Engineer: The target is the core-binding (CB) domain-containing protein from Enterocloster.

Target sequence: MIKEFVNYISSKEASDDTIKDYQLALNKIESDCNQDLNNISQDTLKEYIHRMKSAGLTLTTVKHRFYILLAYYKWAVASKYIDVNPVEGIMSEVDKWYAMA

Starting nanobody: EVQLQESGGGLVQAGGSLRLSCAASGSISSNSFMGWYRQAPGKQREVVAVIIGGIPFNYVDSVKGRFTISRDNAKNTVYLQMNSLKPEDTAVYYCNVIYRGDGLKEEWGKGTLVTVSS

Predicted starting complex, target first:
């Protein structure tokens, strides 16, 4: 479904750089989680945040990825590909989670 | 270095409207992430809305349909139109940008207070 999402943001006149950033981030997340984006659970995403922190990624990098994920999942819910946005419940806690460790 | 200047906060009665503005100094690309966060007393800071490459996203269900984010790329300015304000919208509203300089960078505004009286 990443291709369909990229077509959607292209129809909204996103710049080439925006499309490239989104596609790279979504492909990386799917590869890192070894799951199709539409099958990833919220618990998997929480573990992913933990792994990225342990690997030395900055909070800014993690937020950048998760904003792109949020955009994907809102589109996927609105398009009826999935019922529930797994990122929405954790976006407001990402900053806190990084500060606690 | 990008610096952010918020304006438009203040006191408003419930049901009223406000428009927040945040101007970014310096050069940022159209693919930067600009957004609004808010923090009520004693609560965690929460994302309100983010706009990326001209595509608006409202992230908080309690503001869905009431708040609209928009961006003027020529002025490097992001706006938050807040309609049908409720007392629970009372918070300090912070502008935020994530942009590419030498790597990904994030900057915050100093915040603007919005008070919604009943």
């Amino acid at each position: 479904m990443i291709k369909e999402f990229v077509n959607y943001i292209s129809s909204k006149e996103a710049s080439d750089d925006t499309i490239k950033d989104y596609q790279l981030a979504l492909n990386k997340i799917e590869s890192d989680c070894n799951q199709d984006l539409n099958n990833i659970s919220q618990d998997t995403l929480k573990e992913y945040i933990h792994r990225m922190k342990s690997a030395g990624l900055t909070l800014t990098t993690v937020k950048h990825r998760f904003y792109i994920l949020l955009a994907y999942y809102k589109w996927a819910v609105a398009s009826k590909y999935i019922d529930v946005n797994p990122v929405e419940g954790i976006m407001s806690e990402v900053d806190k989670w990084y500060a606690m460790a | 270095e990008v610096q952010l200047q918020e304006s438009g906060g203040g006191l408003v009665q419930a049901g009223g409207s406000l428009r927040l503005s945040c101007a970014a100094s310096g050069s940022i690309s159209s693919n930067s992430f600009m957004g609004w966060y808010r923090q009520a007393p004693g609560k965690q800071r929460e994302v309100v809305a983010v706009i990326i490459g001209g595509i608006p996203f409202n992230y908080v269900d309690s503001v869905k349909g009431r708040f609209t984010i928009s961006r003027d790329n020529a002025k490097n300015t992001v706006y938050l139109q807040m309609n049908s304000l409720k007392p629970e919208d009372t918070a300090v509203y912070y502008c935020n940008v994530i942009y590419r300089g030498d790597g990904l960078k994030e900057e915050w505004g100093k915040g603007t207070l919005v008070t919604v009286s009943s």

Analyst: All structures and binding effects here are computed predictions, not experimental measurements.

Engineer: With each chain numbered sequentially, the first step is P56F in the binder's CDR2. What happens?

Analyst: The modelled interaction gets much stronger, and this design becomes the incumbent. Proline has no steady contact, whereas phenylalanine nestles among target F5, Y8, I9, A71 and W75. Nearby contacts also shift, but covering that hydrophobic patch probably explains the gain.

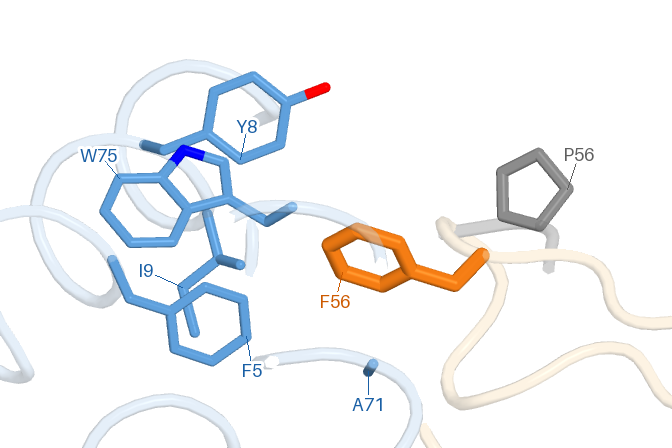
P56F with target F5, Y8, I9, A71 and W75, showing the old side chain in gray, the new in orange and target residues in blue. Only one of the repeated predictions is pictured each time, with dashes for its possible hydrogen bonds; the text goes by what most predictions agree on, which may be fewer bonds.

Engineer: What about I55Y+E106Q, in CDR2 and CDR3?

Analyst: That pair makes the modelled interaction much weaker. Tyrosine keeps target K12 but trades I9 for A14. Glutamine reduces the salt bridge with target K63 to a hydrogen bond. Either substitution could be responsible.

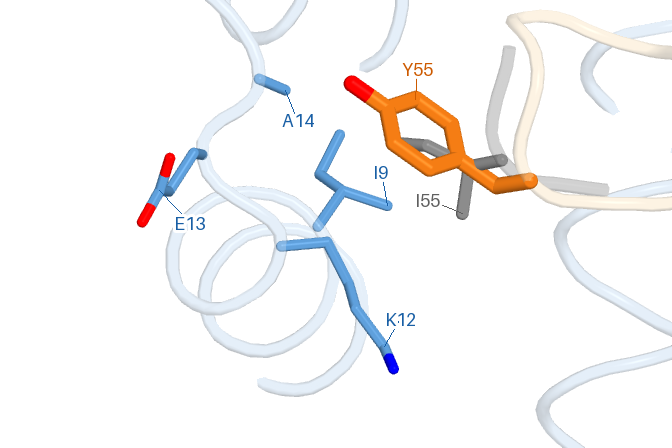
I55Y beside target I9, K12, E13 and A14.

Engineer: And I55V+F57L+R100I, in the same loops?

Analyst: The modelled interaction weakens. The shorter valine loses target I9 and only grazes K12, while isoleucine cannot replace arginine's salt bridge to target D21. Leucine preserves the backbone hydrogen bond to target K74, so the other two are likelier causes.

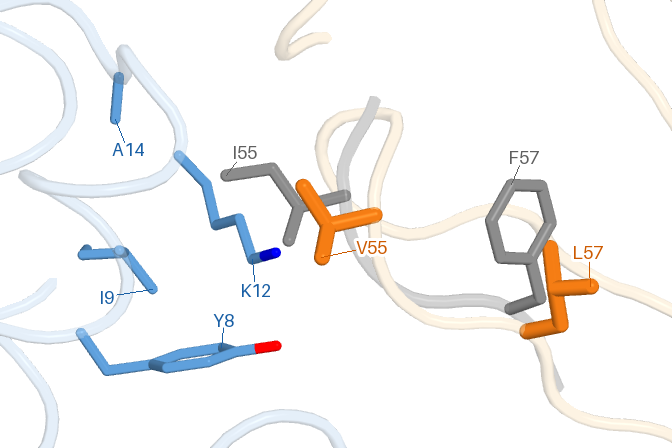
I55V+F57L with target Y8, I9, K12 and A14.

Engineer: What does E106Y do alone?

Analyst: It leaves the modelled interaction much weaker. Tyrosine still rests against target T60, but the hydrogen bond to T60 and the salt bridge to K63 disappear. Bulk apparently cannot replace those polar bonds.

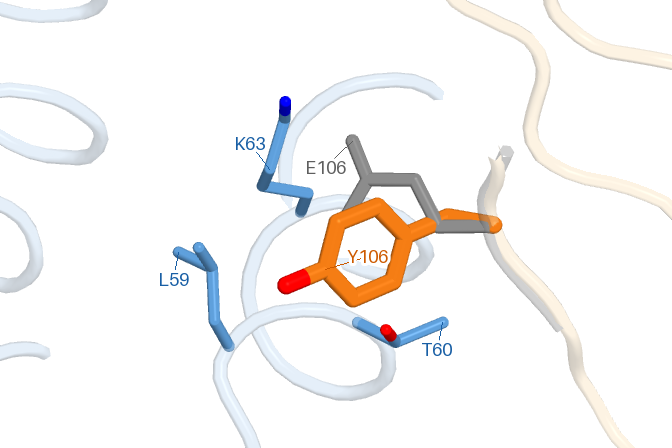
E106Y near target L59, T60 and K63.

Engineer: Next is I98Q, also in CDR3.

Analyst: The modelled interaction gets weaker. Isoleucine lies against target K63, H64 and Y67, and glutamine keeps only H64. This helix face seems to prefer a branched, nonpolar partner to an amide.

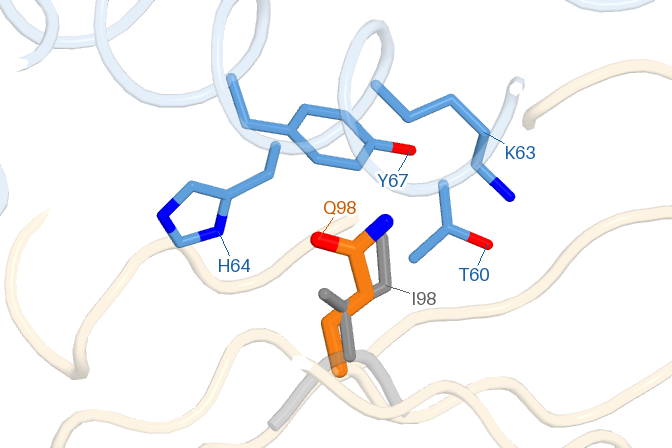
I98Q with target T60, K63, H64 and Y67.

Engineer: How does F56S fare?

Analyst: Serine weakens the modelled interaction. It merely brushes target A71, leaving F5, Y8, I9 and W75 without the ring's cover. A small hydroxyl group is probably a poor match for so greasy a patch.

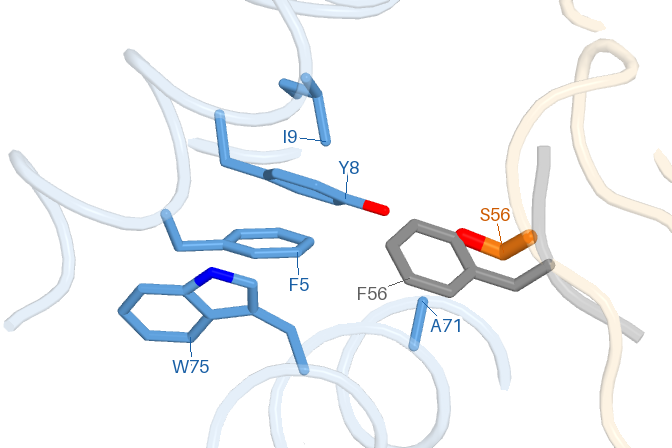
F56S beside target F5, Y8, I9, A71 and W75.

Engineer: What comes of I52V+I55G in CDR2?

Analyst: A weaker modelled interaction. Valine holds target Y67 but no longer reaches L70 or A71, and glycine gives up target I9 and K12. Both remove nonpolar surface, though their shares of the loss are unknown.

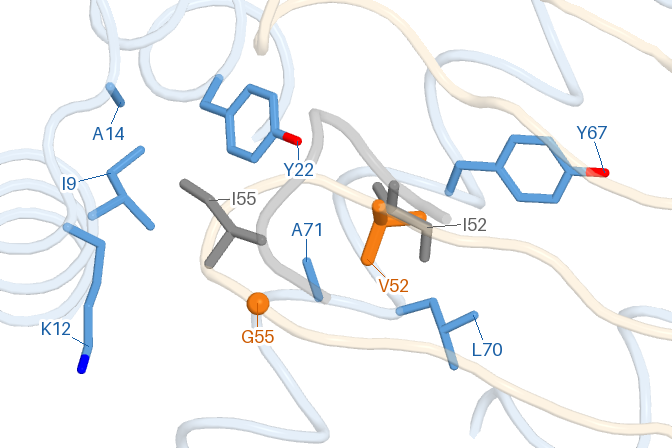
I52V+I55G with target I9, K12, Y67, L70 and A71.

Engineer: How about M34L+N58F, in CDR1 and CDR2?

Analyst: The modelled interaction strengthens, and both join P56F in the incumbent. Position 58 keeps target L70 and exchanges a hydrogen bond to K74 for ring contacts with E88 and M91. That is the plausible source, since position 34 has no steady target contact either way, but an indirect effect of leucine remains possible.

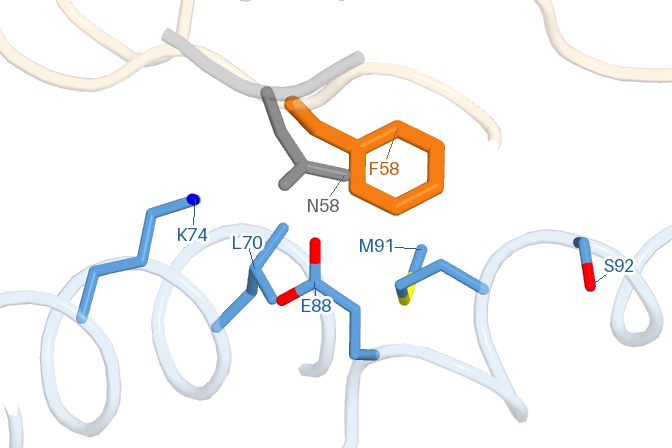
N58F among target L70, K74, E88, M91 and S92.

Engineer: The next step is F57Q+E106R.

Analyst: Here the modelled interaction is weaker. Position 57 retains its backbone hydrogen bond to target K74. Arginine finds a salt bridge with target D95, but loses the T60 hydrogen bond and puts positive charge beside K63, which may outweigh the new pairing.

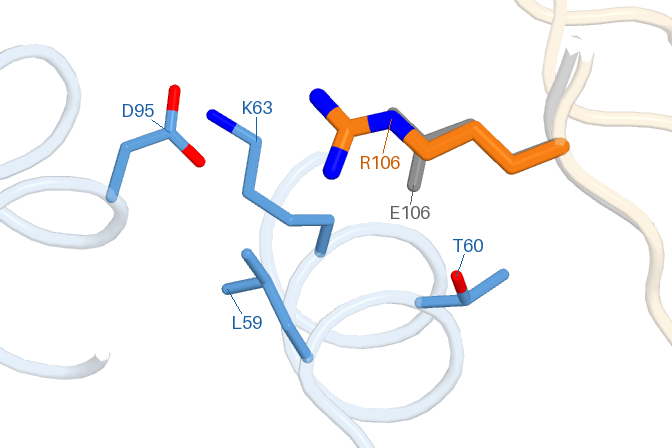
E106R with target L59, T60, K63 and D95.

Engineer: And V50N+K105R+E106I, across CDR2 and CDR3?

Analyst: Together they weaken the modelled interaction greatly. Asparagine stays against target Y67 and adds a hydrogen bond to it, while binder Y37 loses its own. Arginine drops a faint contact with target T60. Isoleucine forfeits the polar bonds to target T60 and K63, the leading suspect given E106Y.

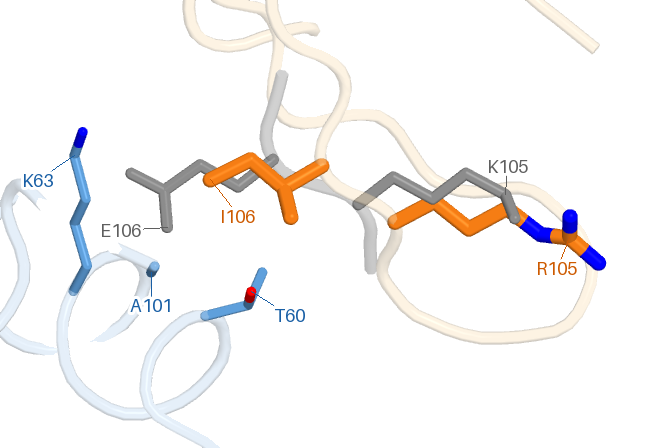
K105R+E106I near target T60, K63 and A101.

Engineer: What does F56L do?

Analyst: The modelled interaction becomes weaker. Leucine touches target A71 and K74 but misses F5, Y8, I9 and W75. Being hydrophobic seems insufficient without the ring's reach and flat face.

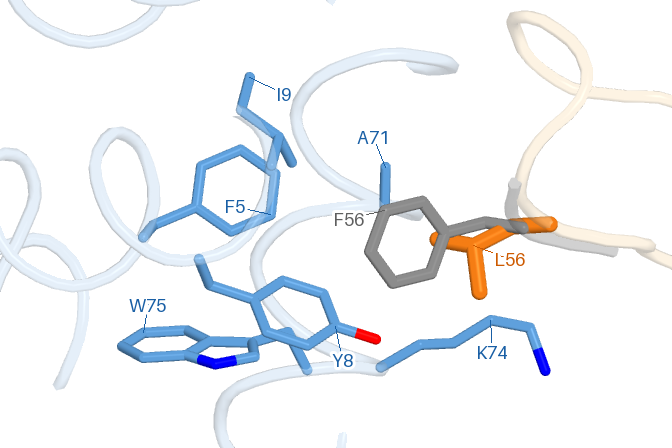
F56L with target F5, Y8, I9, A71, K74 and W75.

Engineer: What about E106W?

Analyst: With tryptophan, the modelled interaction is far weaker. Like tyrosine, it leans on target T60 without hydrogen bonding to it and offers K63 no counter-charge, again suggesting that the carboxylate matters.

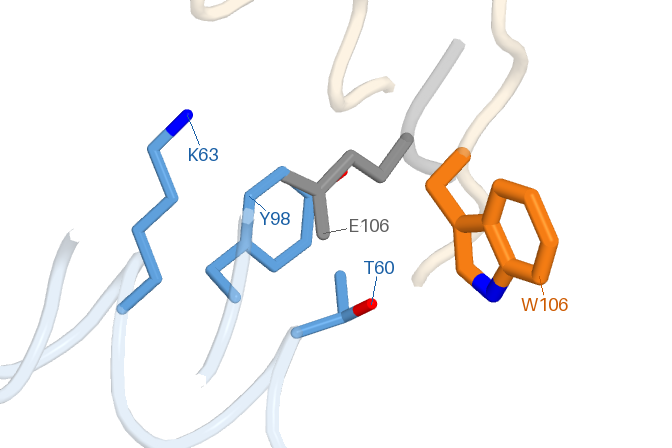
E106W beside target T60, K63 and Y98.

Engineer: Next comes V50L+G53Y+E106D, in CDR2 and CDR3.

Analyst: This combination weakens the modelled interaction. Leucine keeps target Y67, and aspartate keeps the bonds to target T60 and K63. Where glycine only skims target Y22, tyrosine meets T18, D21, Y22 and I68 and hydrogen bonds to D21 and H64. Binder F33 loses target Y22 and binder I55 loses target I9, but the contacts do not clearly explain the result.

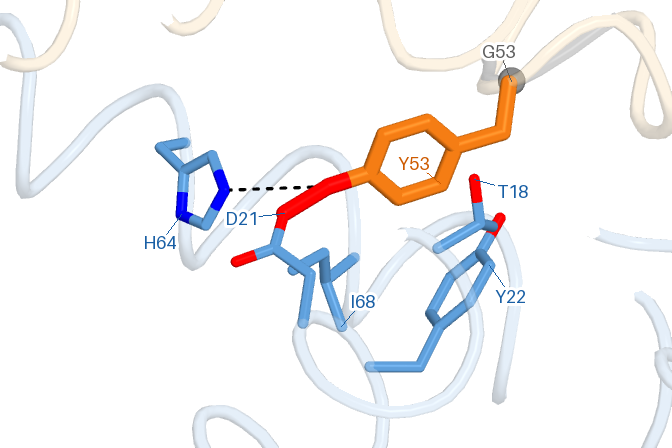
G53Y among target T18, D21, Y22, H64 and I68.

Engineer: What follows from F33I+G54E+R100H, one in each CDR?

Analyst: The modelled interaction gets stronger, so all three enter the incumbent. Isoleucine keeps target H64 and Y67 but releases Y22 and I68. Position 54 has no steady contact before or after. Histidine replaces the salt bridge to target D21 with a hydrogen bond and close packing. Elsewhere, binder V47 and F58 gain target S92, while binder F56 loses target W75. No single substitution can take the credit.

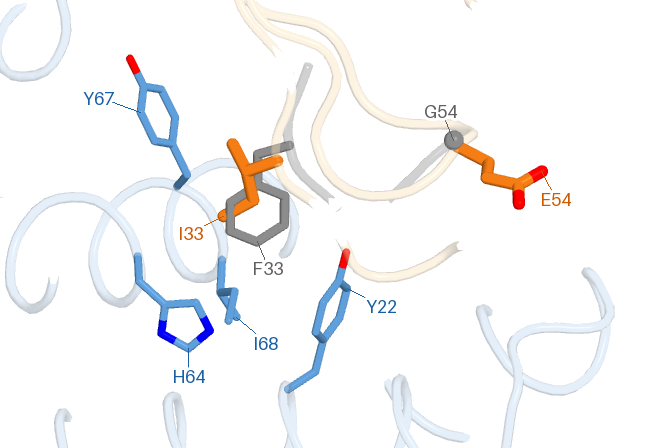
F33I+G54E with target Y22, H64, Y67 and I68.

Engineer: And F56P+F58N+H100R, which restores those starting residues?

Analyst: The modelled interaction turns much weaker. Proline abandons target F5, Y8, I9 and A71, and asparagine touches target K74 instead of L70, M91 and S92. Arginine regains its salt bridge to target D21, but the lost ring contacts probably dominate.

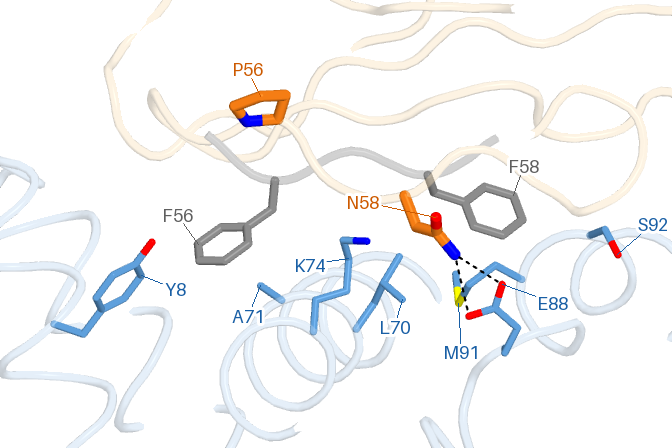
F56P+F58N with target Y8, L70, A71, K74, M91 and S92.

Engineer: How does I52F+F56S+F57L, all in CDR2, turn out?

Analyst: It gives a far weaker modelled interaction. Position 52 moves from target Y67 and L70 to T18, Y22 and I68. Serine leaves the hydrophobic patch and takes over position 57's backbone hydrogen bond to target K74, while leucine settles against target Y67 and A71. This suggests a rearranged loop whose new contacts do not repay the old.

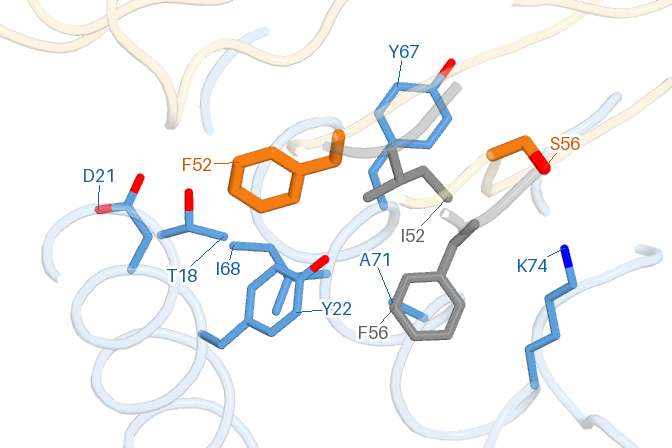
I52F+F56S with target T18, Y22, Y67, I68, A71 and K74.

Engineer: What does F56L do on the present incumbent?

Analyst: Once more the modelled interaction weakens. Leucine reaches target A71 and K74 but loses F5, Y8 and I9, so the preference for phenylalanine holds in both backgrounds.

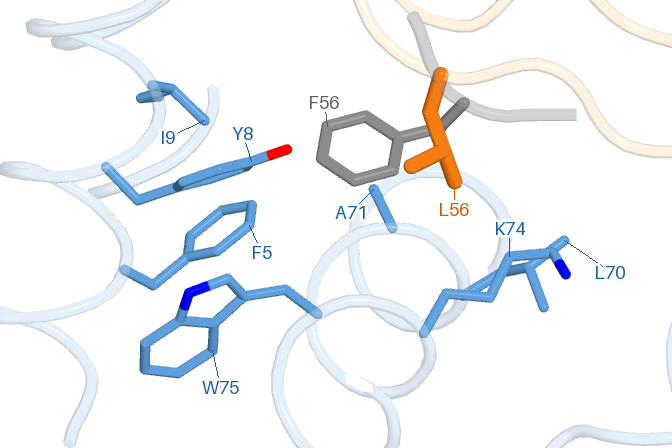
F56L beside target F5, Y8, I9, A71 and K74.

Engineer: And L104T in CDR3?

Analyst: The modelled interaction is essentially unchanged, and the incumbent keeps leucine. Threonine retains target H64 but loses T60, as binder I98 also does. Those particular T60 contacts appear to contribute little.

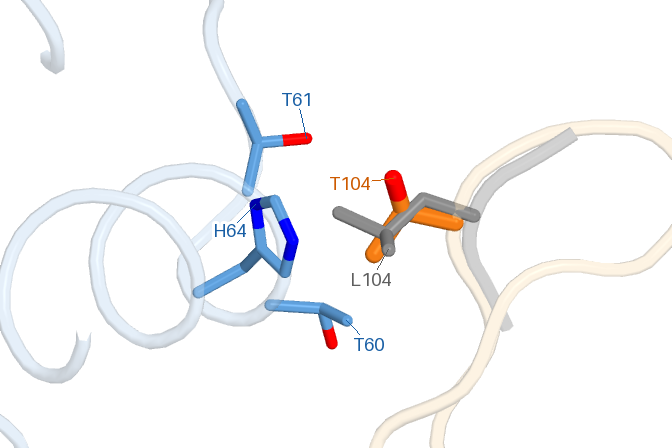
L104T near target T60, T61 and H64.

Engineer: Which design is best overall?

Analyst: It is the one carrying F33I+M34L+G54E+P56F+N58F+R100H. Its modelled interaction is much stronger than the starting nanobody's, and its interface is predicted with confidence.

Final sequence: EVQLQESGGGLVQAGGSLRLSCAASGSISSNSILGWYRQAPGKQREVVAVIIGEIFFFYVDSVKGRFTISRDNAKNTVYLQMNSLKPEDTAVYYCNVIYHGDGLKEEWGKGTLVTVSS

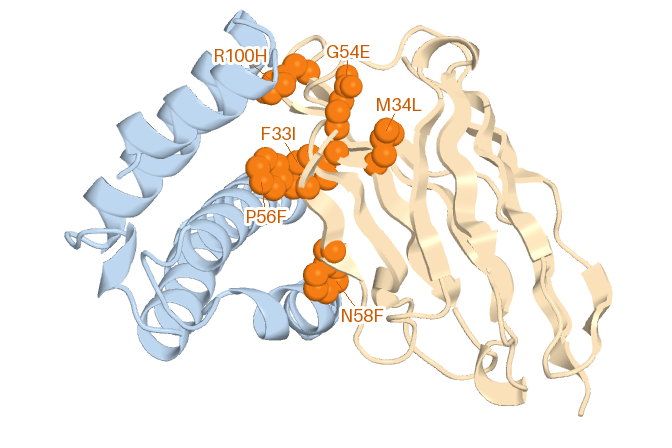
The whole final complex, with the target pale blue, the binder pale orange and side chains that differ from the start as orange spheres.

Engineer: So what does this target want from a binder?

Analyst: The predictions most clearly favor phenylalanine at binder position 56, covering target F5, Y8, I9 and A71, and glutamate at 106, bonding to target T60 and K63. They also prefer nonpolar isoleucine to glutamine at 98, against target K63 and H64.

Less certainly, because the evidence comes from combined substitutions, they favor a ring at binder position 58 against target L70, M91 and S92, and isoleucines at 52 and 55 against target Y67, L70 and K12. Binder I33 and V50 add nonpolar cover for target Y67, and binder H100 gives target D21 a hydrogen-bonding partner. Binder position 104 tolerates threonine.

The predictions argue against proline, serine or leucine at binder position 56, against shortening 52 and 55 together, and against removing the negative charge at 106.